Researcher: The target is a glutamate synthase domain-containing protein from Candidatus Roizmanbacteria, possibly just one domain of it: MAPQYNPYKAKNSEEKALAEAFAKVQTTQESLNLLRDLLTPKELEEFGRRFEIAKLLETTDMSYEAIAKKMKTSTTTVTRVALWLNNGSGGYKKVLDRLEKV

The starting minibinder is: GLRELLKEIRELIEELIDEKRRESLMKILEKLERIAEEEEDDEEVQEEVEEILEELLEMVKEFLEQEQ

This is the structural model for those sequences.
């Protein structure tokens, strides 16, 4: 049946305003600039790694161990991404689906 | 501790009605359990696994509420 996910509800007005700001971003460069302003370099690197892991999980047959090695991280991190990709709020799935529809 | 958290999550997953969701979540739990066993002496891994298990616990509780 339809995809099962638990949509996230913002806990406060600040989270909602941030989400609304991201919804108004129109280009890759605008997204990069906002992410760079909000996140430390380490955070940006880690979040980029998590997104690539989600993409590999969705689009390849690679094992968790192979993905962890490729992304220079742990199978624990890959498992965390898999949990959220398949059972989270639908955020990864929605974006990955859009990237595939070119 | 970690063993009690694993037991609690397993019991809650078994209560889920949606079979596909139950199977998907149980596979994740089993992978986390194996990681914790294999890296028993690695405190950083134990802490990471516990964090993920707490996230999983909250997800399962939310799914159970939805099935009400």
């Amino acid at each position: 049946m339809a995809p099962q996910y638990n949509p996230y509800k913002a806990k406060n007005s600040e989270e909602k305003a941030l989400a609304e700001a991201f919804a108004k971003v129109q280009t890759t460069q605008e997204s990069l600039n906002l992410l760079r302003d909000l996140l430390t370099p380490k955070e940006l690197e880690e979040f980029g790694r998590r997104f690539e892991i989600a993409k590999l999980l969705e689009t390849t047959d690679m094992s968790y161990e192979a993905i962890a090695k490729k992304m220079k991280t742990s199978t624990t991190t890959v498992t965390r991404v898999a949990l959220w990709l398949n059972n989270g709020s639908g955020g990864y799935k929605k974006v990955l689906d859009r990237l595939e529809k070119v | 501790g970690l063993r009690e958290l694993l037991k609690e999550i397993r019991e809650l997953i078994e209560e889920l009605i949606d079979e596909k969701r139950r199977e998907s979540l149980m596979k994740i739990l089993e992978k986390l359990e194996r990681i914790a066993e294999e890296e028993e002496d690695d405190e950083e891994v134990q802490e990471e696994v516990e964090e993920i298990l707490e996230e999983l616990l909250e997800m399962v509780k939310e799914f159970l509420e939805q099935e009400q």

All structures and binding effects discussed here are computed, not measured.

What do L32M and I35V, in the binder's second helix, do?

Modeller: This candidate is predicted to bind more weakly. M32 reaches target T76 as well as T79, but the shorter V35 only grazes T76. Binder I28 loses target T79 and A82, and binder K31 loses target Y64, suggesting a poorer fit along this helix.

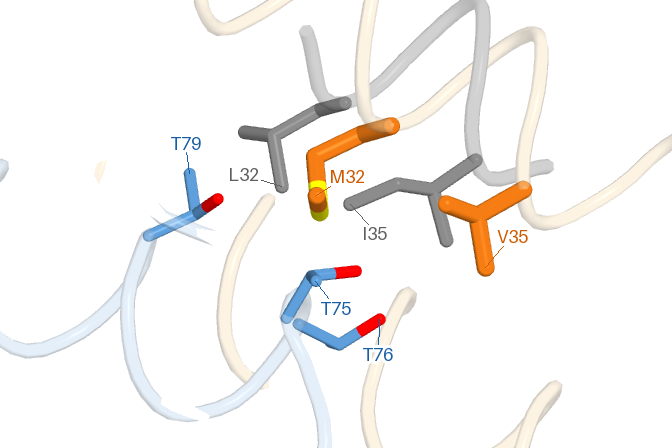
L32M and I35V by target T75, T76 and T79, with old side chains gray, new ones orange and target residues blue. These views use one predicted model apiece and draw its polar contacts as dashes; the discussion ignores those that don't recur across predictions.

Researcher: What about D18W, in a loop, with Q66L in the third helix?

Modeller: Predicted binding is about the same. Position 18 goes from brushing target Q4 to resting on A2, while L66 replaces a hydrogen bond to target N6 with packing. Extra hydrophobic contact with the target's N-terminal loop seems to offer little.

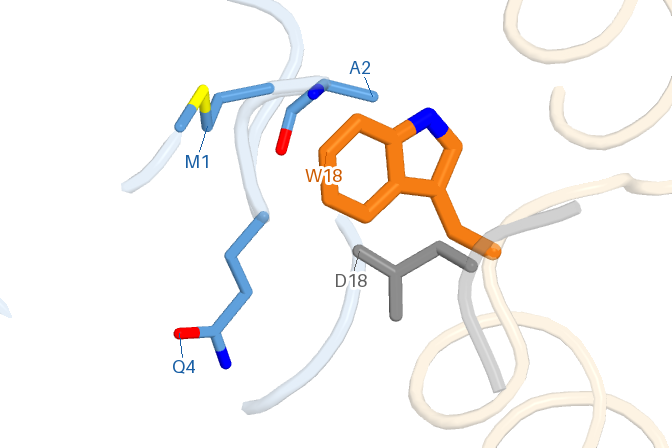
D18W with target M1, A2 and Q4.

Researcher: And M59I with E62N, both in the third helix?

Modeller: The pair is predicted to bind far more tightly and becomes the best design so far. I59 meets target L83, W84 and N87, as methionine did, though its stiffer, branched side chain may fit better. Position 62 loses its charge and trades a hydrogen bond to target N6 for one to Y8, plus packing on P7. Either edit could be responsible.

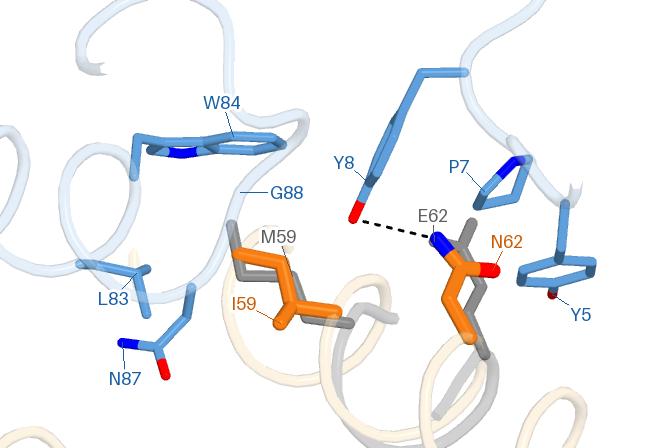
M59I and E62N among target P7, Y8, L83, W84 and N87.

Researcher: Building on that, how do I35M and E58R fare?

Modeller: They are predicted to bind more weakly. M35 adds target T75 to its T76 contact, but binder I28 again loses target T79 and A82. E58 only skimmed target Y8 and W84, and arginine finds no lasting partner. The longer methionine may unsettle the neighbouring packing.

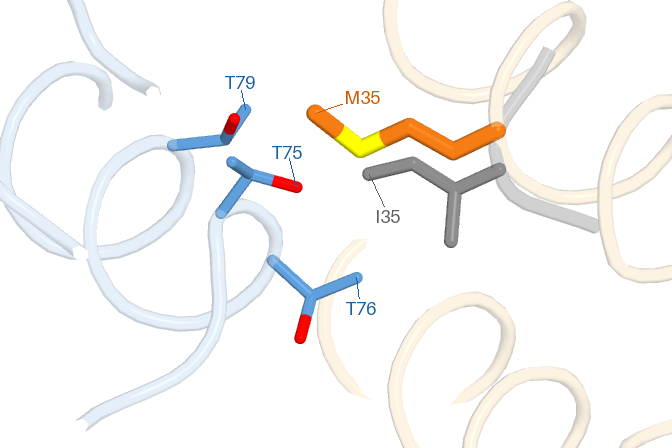
I35M beside target T75, T76 and T79.

Researcher: What happens with K31R and I59M?

Modeller: That candidate is also predicted to bind more weakly. R31 keeps target Y64, adds T79 and forms a salt bridge with the target's E65. M59 touches the same residues as isoleucine. The contacts don't explain the decline, although undoing M59I is a plausible cause.

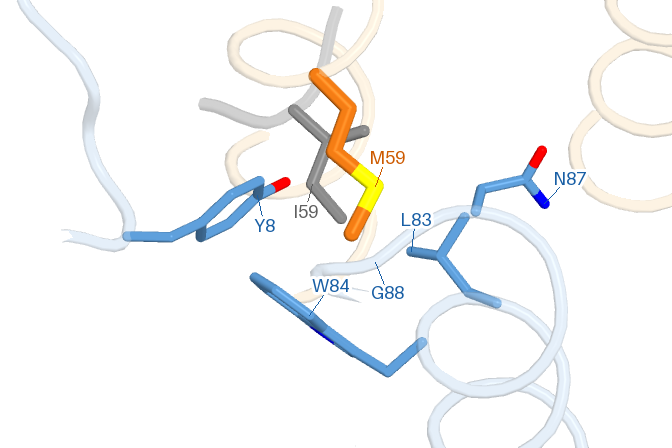
I59M with target L83, W84 and N87.

Researcher: How about E48N and I59D, in the third helix?

Modeller: With these, the design is predicted to bind far more weakly. E48 lay against target T76 and I59 against L83, W84 and N87, but the new complex is too uncertain to assign contacts. Burying a charged aspartate against leucine and tryptophan is probably costly.

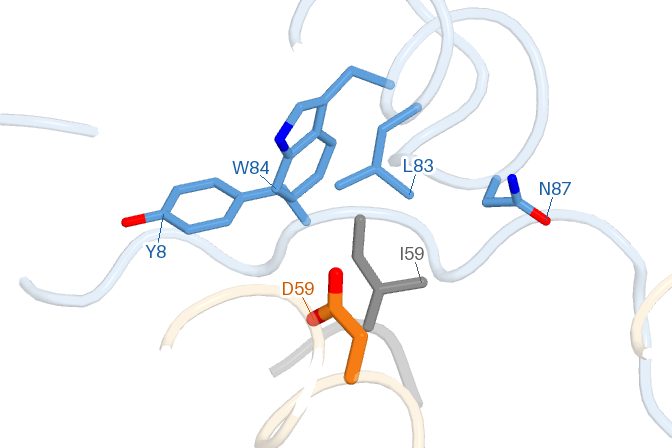
I59D near target L83, W84 and N87.

Researcher: And V49H with E58M, on that same helix?

Modeller: This pair is predicted to bind much more weakly. M58 gains packing on target Y5, P7 and W84, and binder E48 gains a salt bridge to target R80. Position 49 hardly meets target T76 before or after. These contacts don't account for the drop; histidine might disturb the binder's own packing.

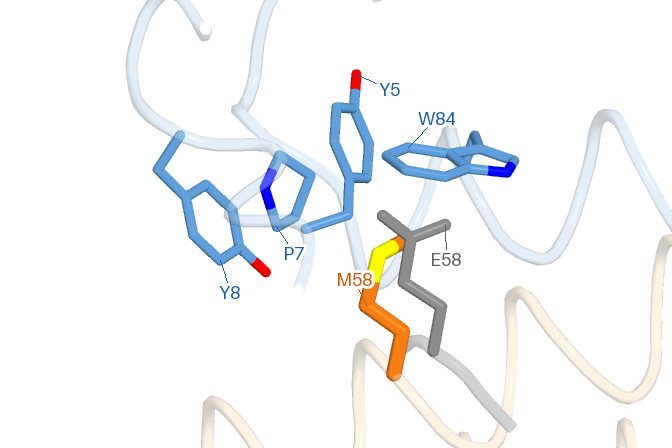
E58M alongside target Y5, P7, Y8 and W84.

Researcher: What do K31E and L56T do?

Modeller: Together they are predicted to bind more tightly, so both carry forward into the best design so far. E31 keeps target Y64 and adds T79, while the smaller T56 still meets L83. Binder I35 picks up target T75, and binder E65 picks up target Y5. The helices may settle more snugly, but neither edit can be credited alone.

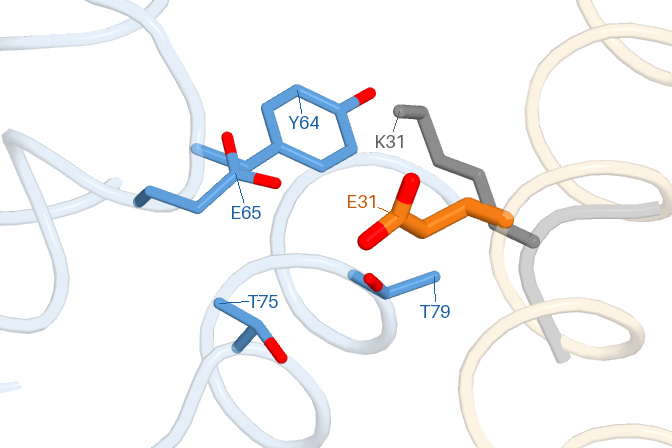
K31E with target Y64, E65, T75 and T79.

Researcher: From there, what about E55V and E58D?

Modeller: The result is predicted to bind far more weakly. E55 formed a salt bridge with target R80 and both hydrogen-bonded to and packed against W84. Valine offers only packing, on L83 and W84, and D58 has no stable partner. Binder E51 also loses R80, so leaving that positive charge unpaired may be the cost.

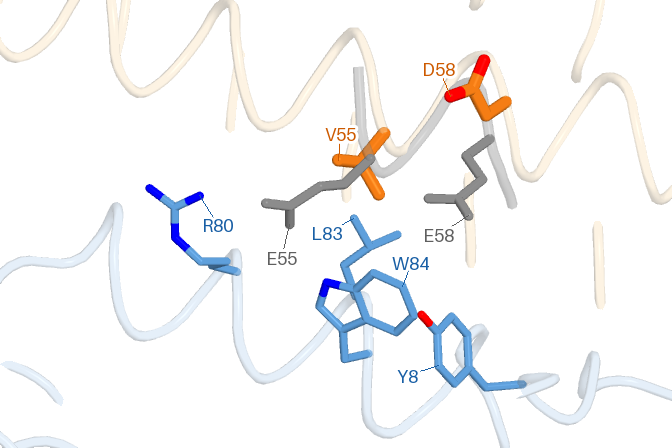
E55V and E58D near target Y8, R80, L83 and W84.

Researcher: How does the design respond to I28E and Q66Y?

Modeller: Predicted binding hardly changes, so neither is kept. E28 gives up target T79, retains A82 and L83, and hydrogen-bonds to Y64, which may compensate for placing a charge there. Position 66 moves from target Y5 to A2 and P3.

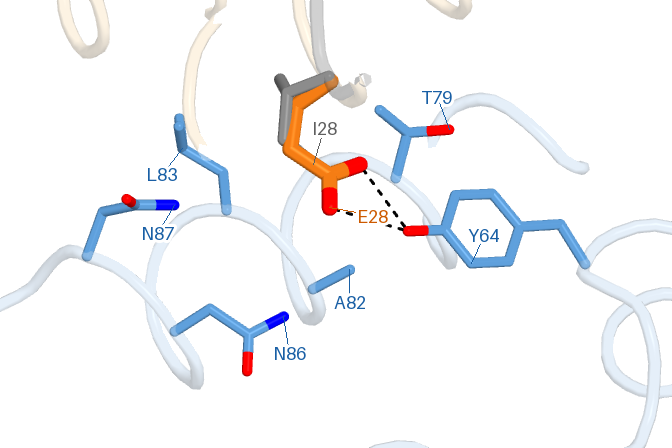
I28E among target Y64, T79, A82 and L83.

Researcher: And K27Y, in the second helix, with I59M?

Modeller: This candidate is predicted to bind more weakly. Y27 rests on target Y64, where lysine had no consistent contact, but binder I52 loses target T76 and binder E65 loses target Y5. M59 keeps isoleucine's partners. Its recurrence in a lower-ranked candidate suggests that shape matters at 59.

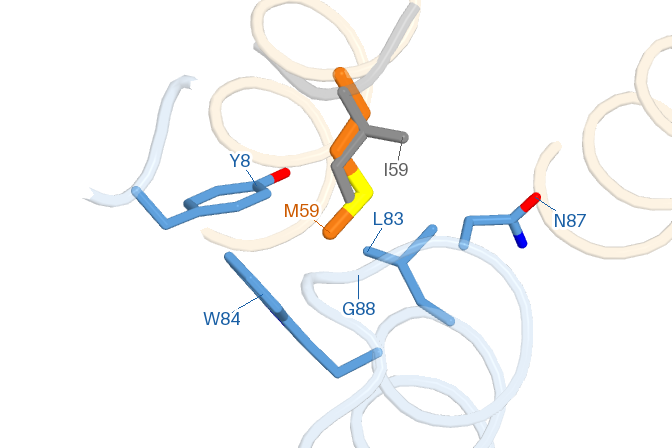
I59M beside target Y8, L83, W84 and N87.

Researcher: What follows from E55H and N62D?

Modeller: They are predicted to bind far more weakly. H55 still lies against target W84 but loses the hydrogen bond to it and the salt bridge to R80. D62 leaves target P7 and hydrogen-bonds to N6, as the original glutamate did. Removing the charge at 55 or restoring it at 62 could each hurt.

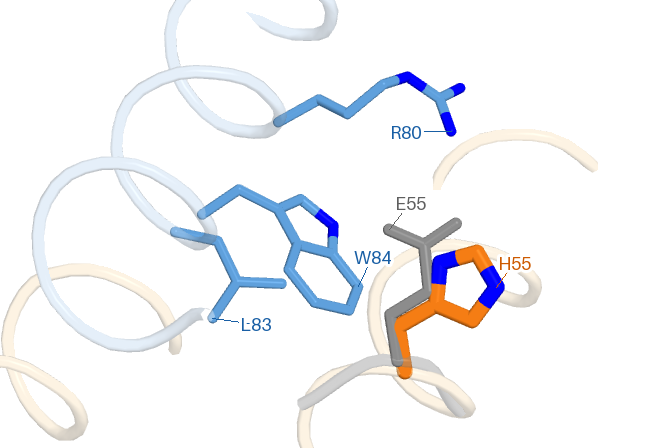
E55H with target R80, L83 and W84.

Researcher: What about E55D with E65R?

Modeller: Binding is predicted to stay about level. The shorter D55 loses the same polar links and keeps its packing on target W84, while binder R65 adds a hydrogen bond to its contact with target Y5. That salt bridge therefore looks dispensable here; a negative charge near target R80 may suffice.

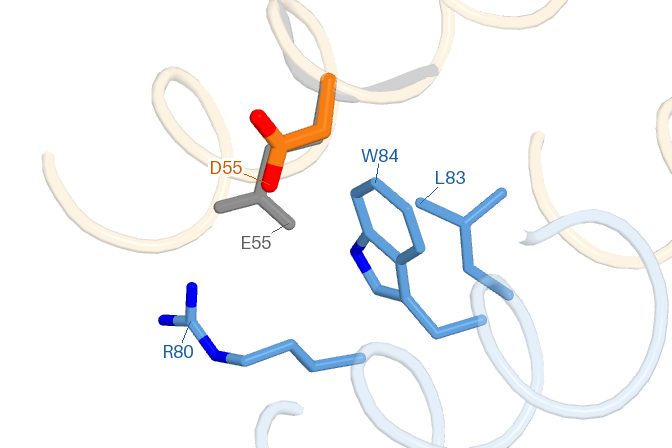
E55D next to target R80, L83 and W84.

Researcher: How do I28A and I59L turn out?

Modeller: The two are predicted to bind more weakly. Alanine loses target A82 and scarcely reaches T79 and L83, probably leaving a gap. L59 keeps isoleucine's partners with different branching, while binder N62 loses target P7. New hydrogen bonds from binder R21 apparently don't compensate.

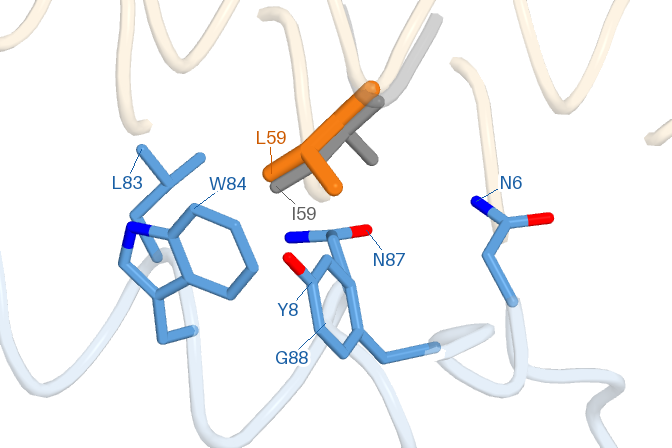
I59L with target L83, W84 and N87.

Researcher: And S24T with L32I, both in the second helix?

Modeller: This design is predicted to bind far more weakly. T24 keeps the hydrogen bond to target N87 and I32 still meets T79; only binder E65's contact with target Y5 disappears. That hardly explains so large a drop. Both new side chains branch close to the backbone, which might strain the helix.

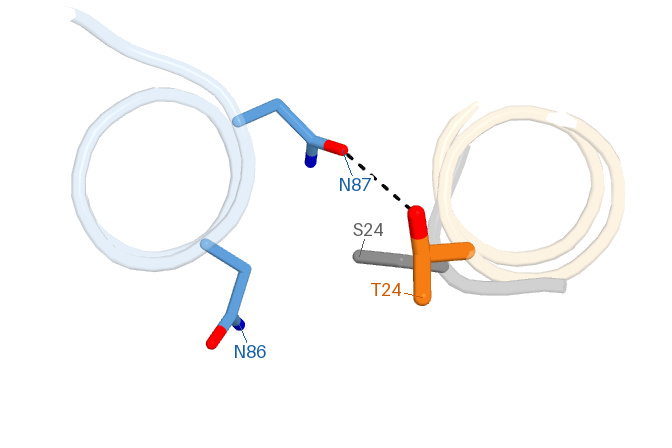
S24T by target N86 and N87.

Researcher: What do E65R and Q66E do at the binder's C-terminal end?

Modeller: They leave predicted binding essentially unchanged and aren't kept. Both positions still pack against target Y5, and R65 adds a hydrogen bond to it. This edge of the interface appears tolerant of charge changes.

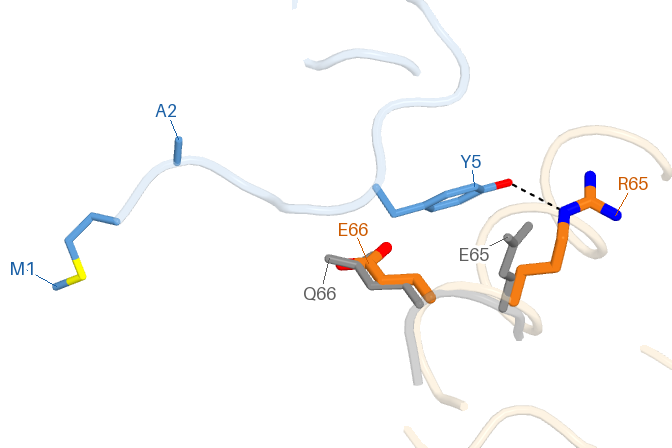
E65R and Q66E near target M1, A2 and Y5.

Researcher: Which design comes out best overall?

Modeller: The one carrying K31E, L56T, M59I and E62N, predicted to bind far more tightly than the start, with a confidently modelled interface: GLRELLKEIRELIEELIDEKRRESLMKILEELERIAEEEEDDEEVQEEVEEILEETLEIVKNFLEQEQ

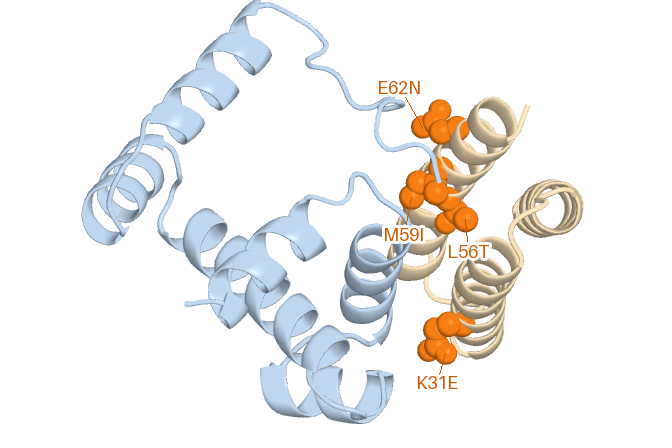
The whole final complex, with the target pale blue, the binder pale orange and side chains that differ from the start as orange spheres.

Researcher: So what does this target want from a binder?

Modeller: The predictions favor two helices covering the target's helical surface from T75 to N87, though paired edits leave individual preferences uncertain. At the centre, they favor binder I59 against target L83, W84 and N87, with T56 beside L83 and neutral N62 on P7. Binder E51 and an acidic residue at 55 suit target R80.

On the binder's second helix, they favor S24 hydrogen-bonding to target N87, a side chain at 28 long enough to reach A82 and L83, E31 against Y64, and L32 and I35 over the threonines. Binder positions 65 and 66 are more permissive.

They argue against aspartate, methionine or leucine at 59, losing the negative charge at 55, and combining S24T with L32I. Added contacts alone are a poor guide, since several candidates gain them and are still predicted to bind more weakly.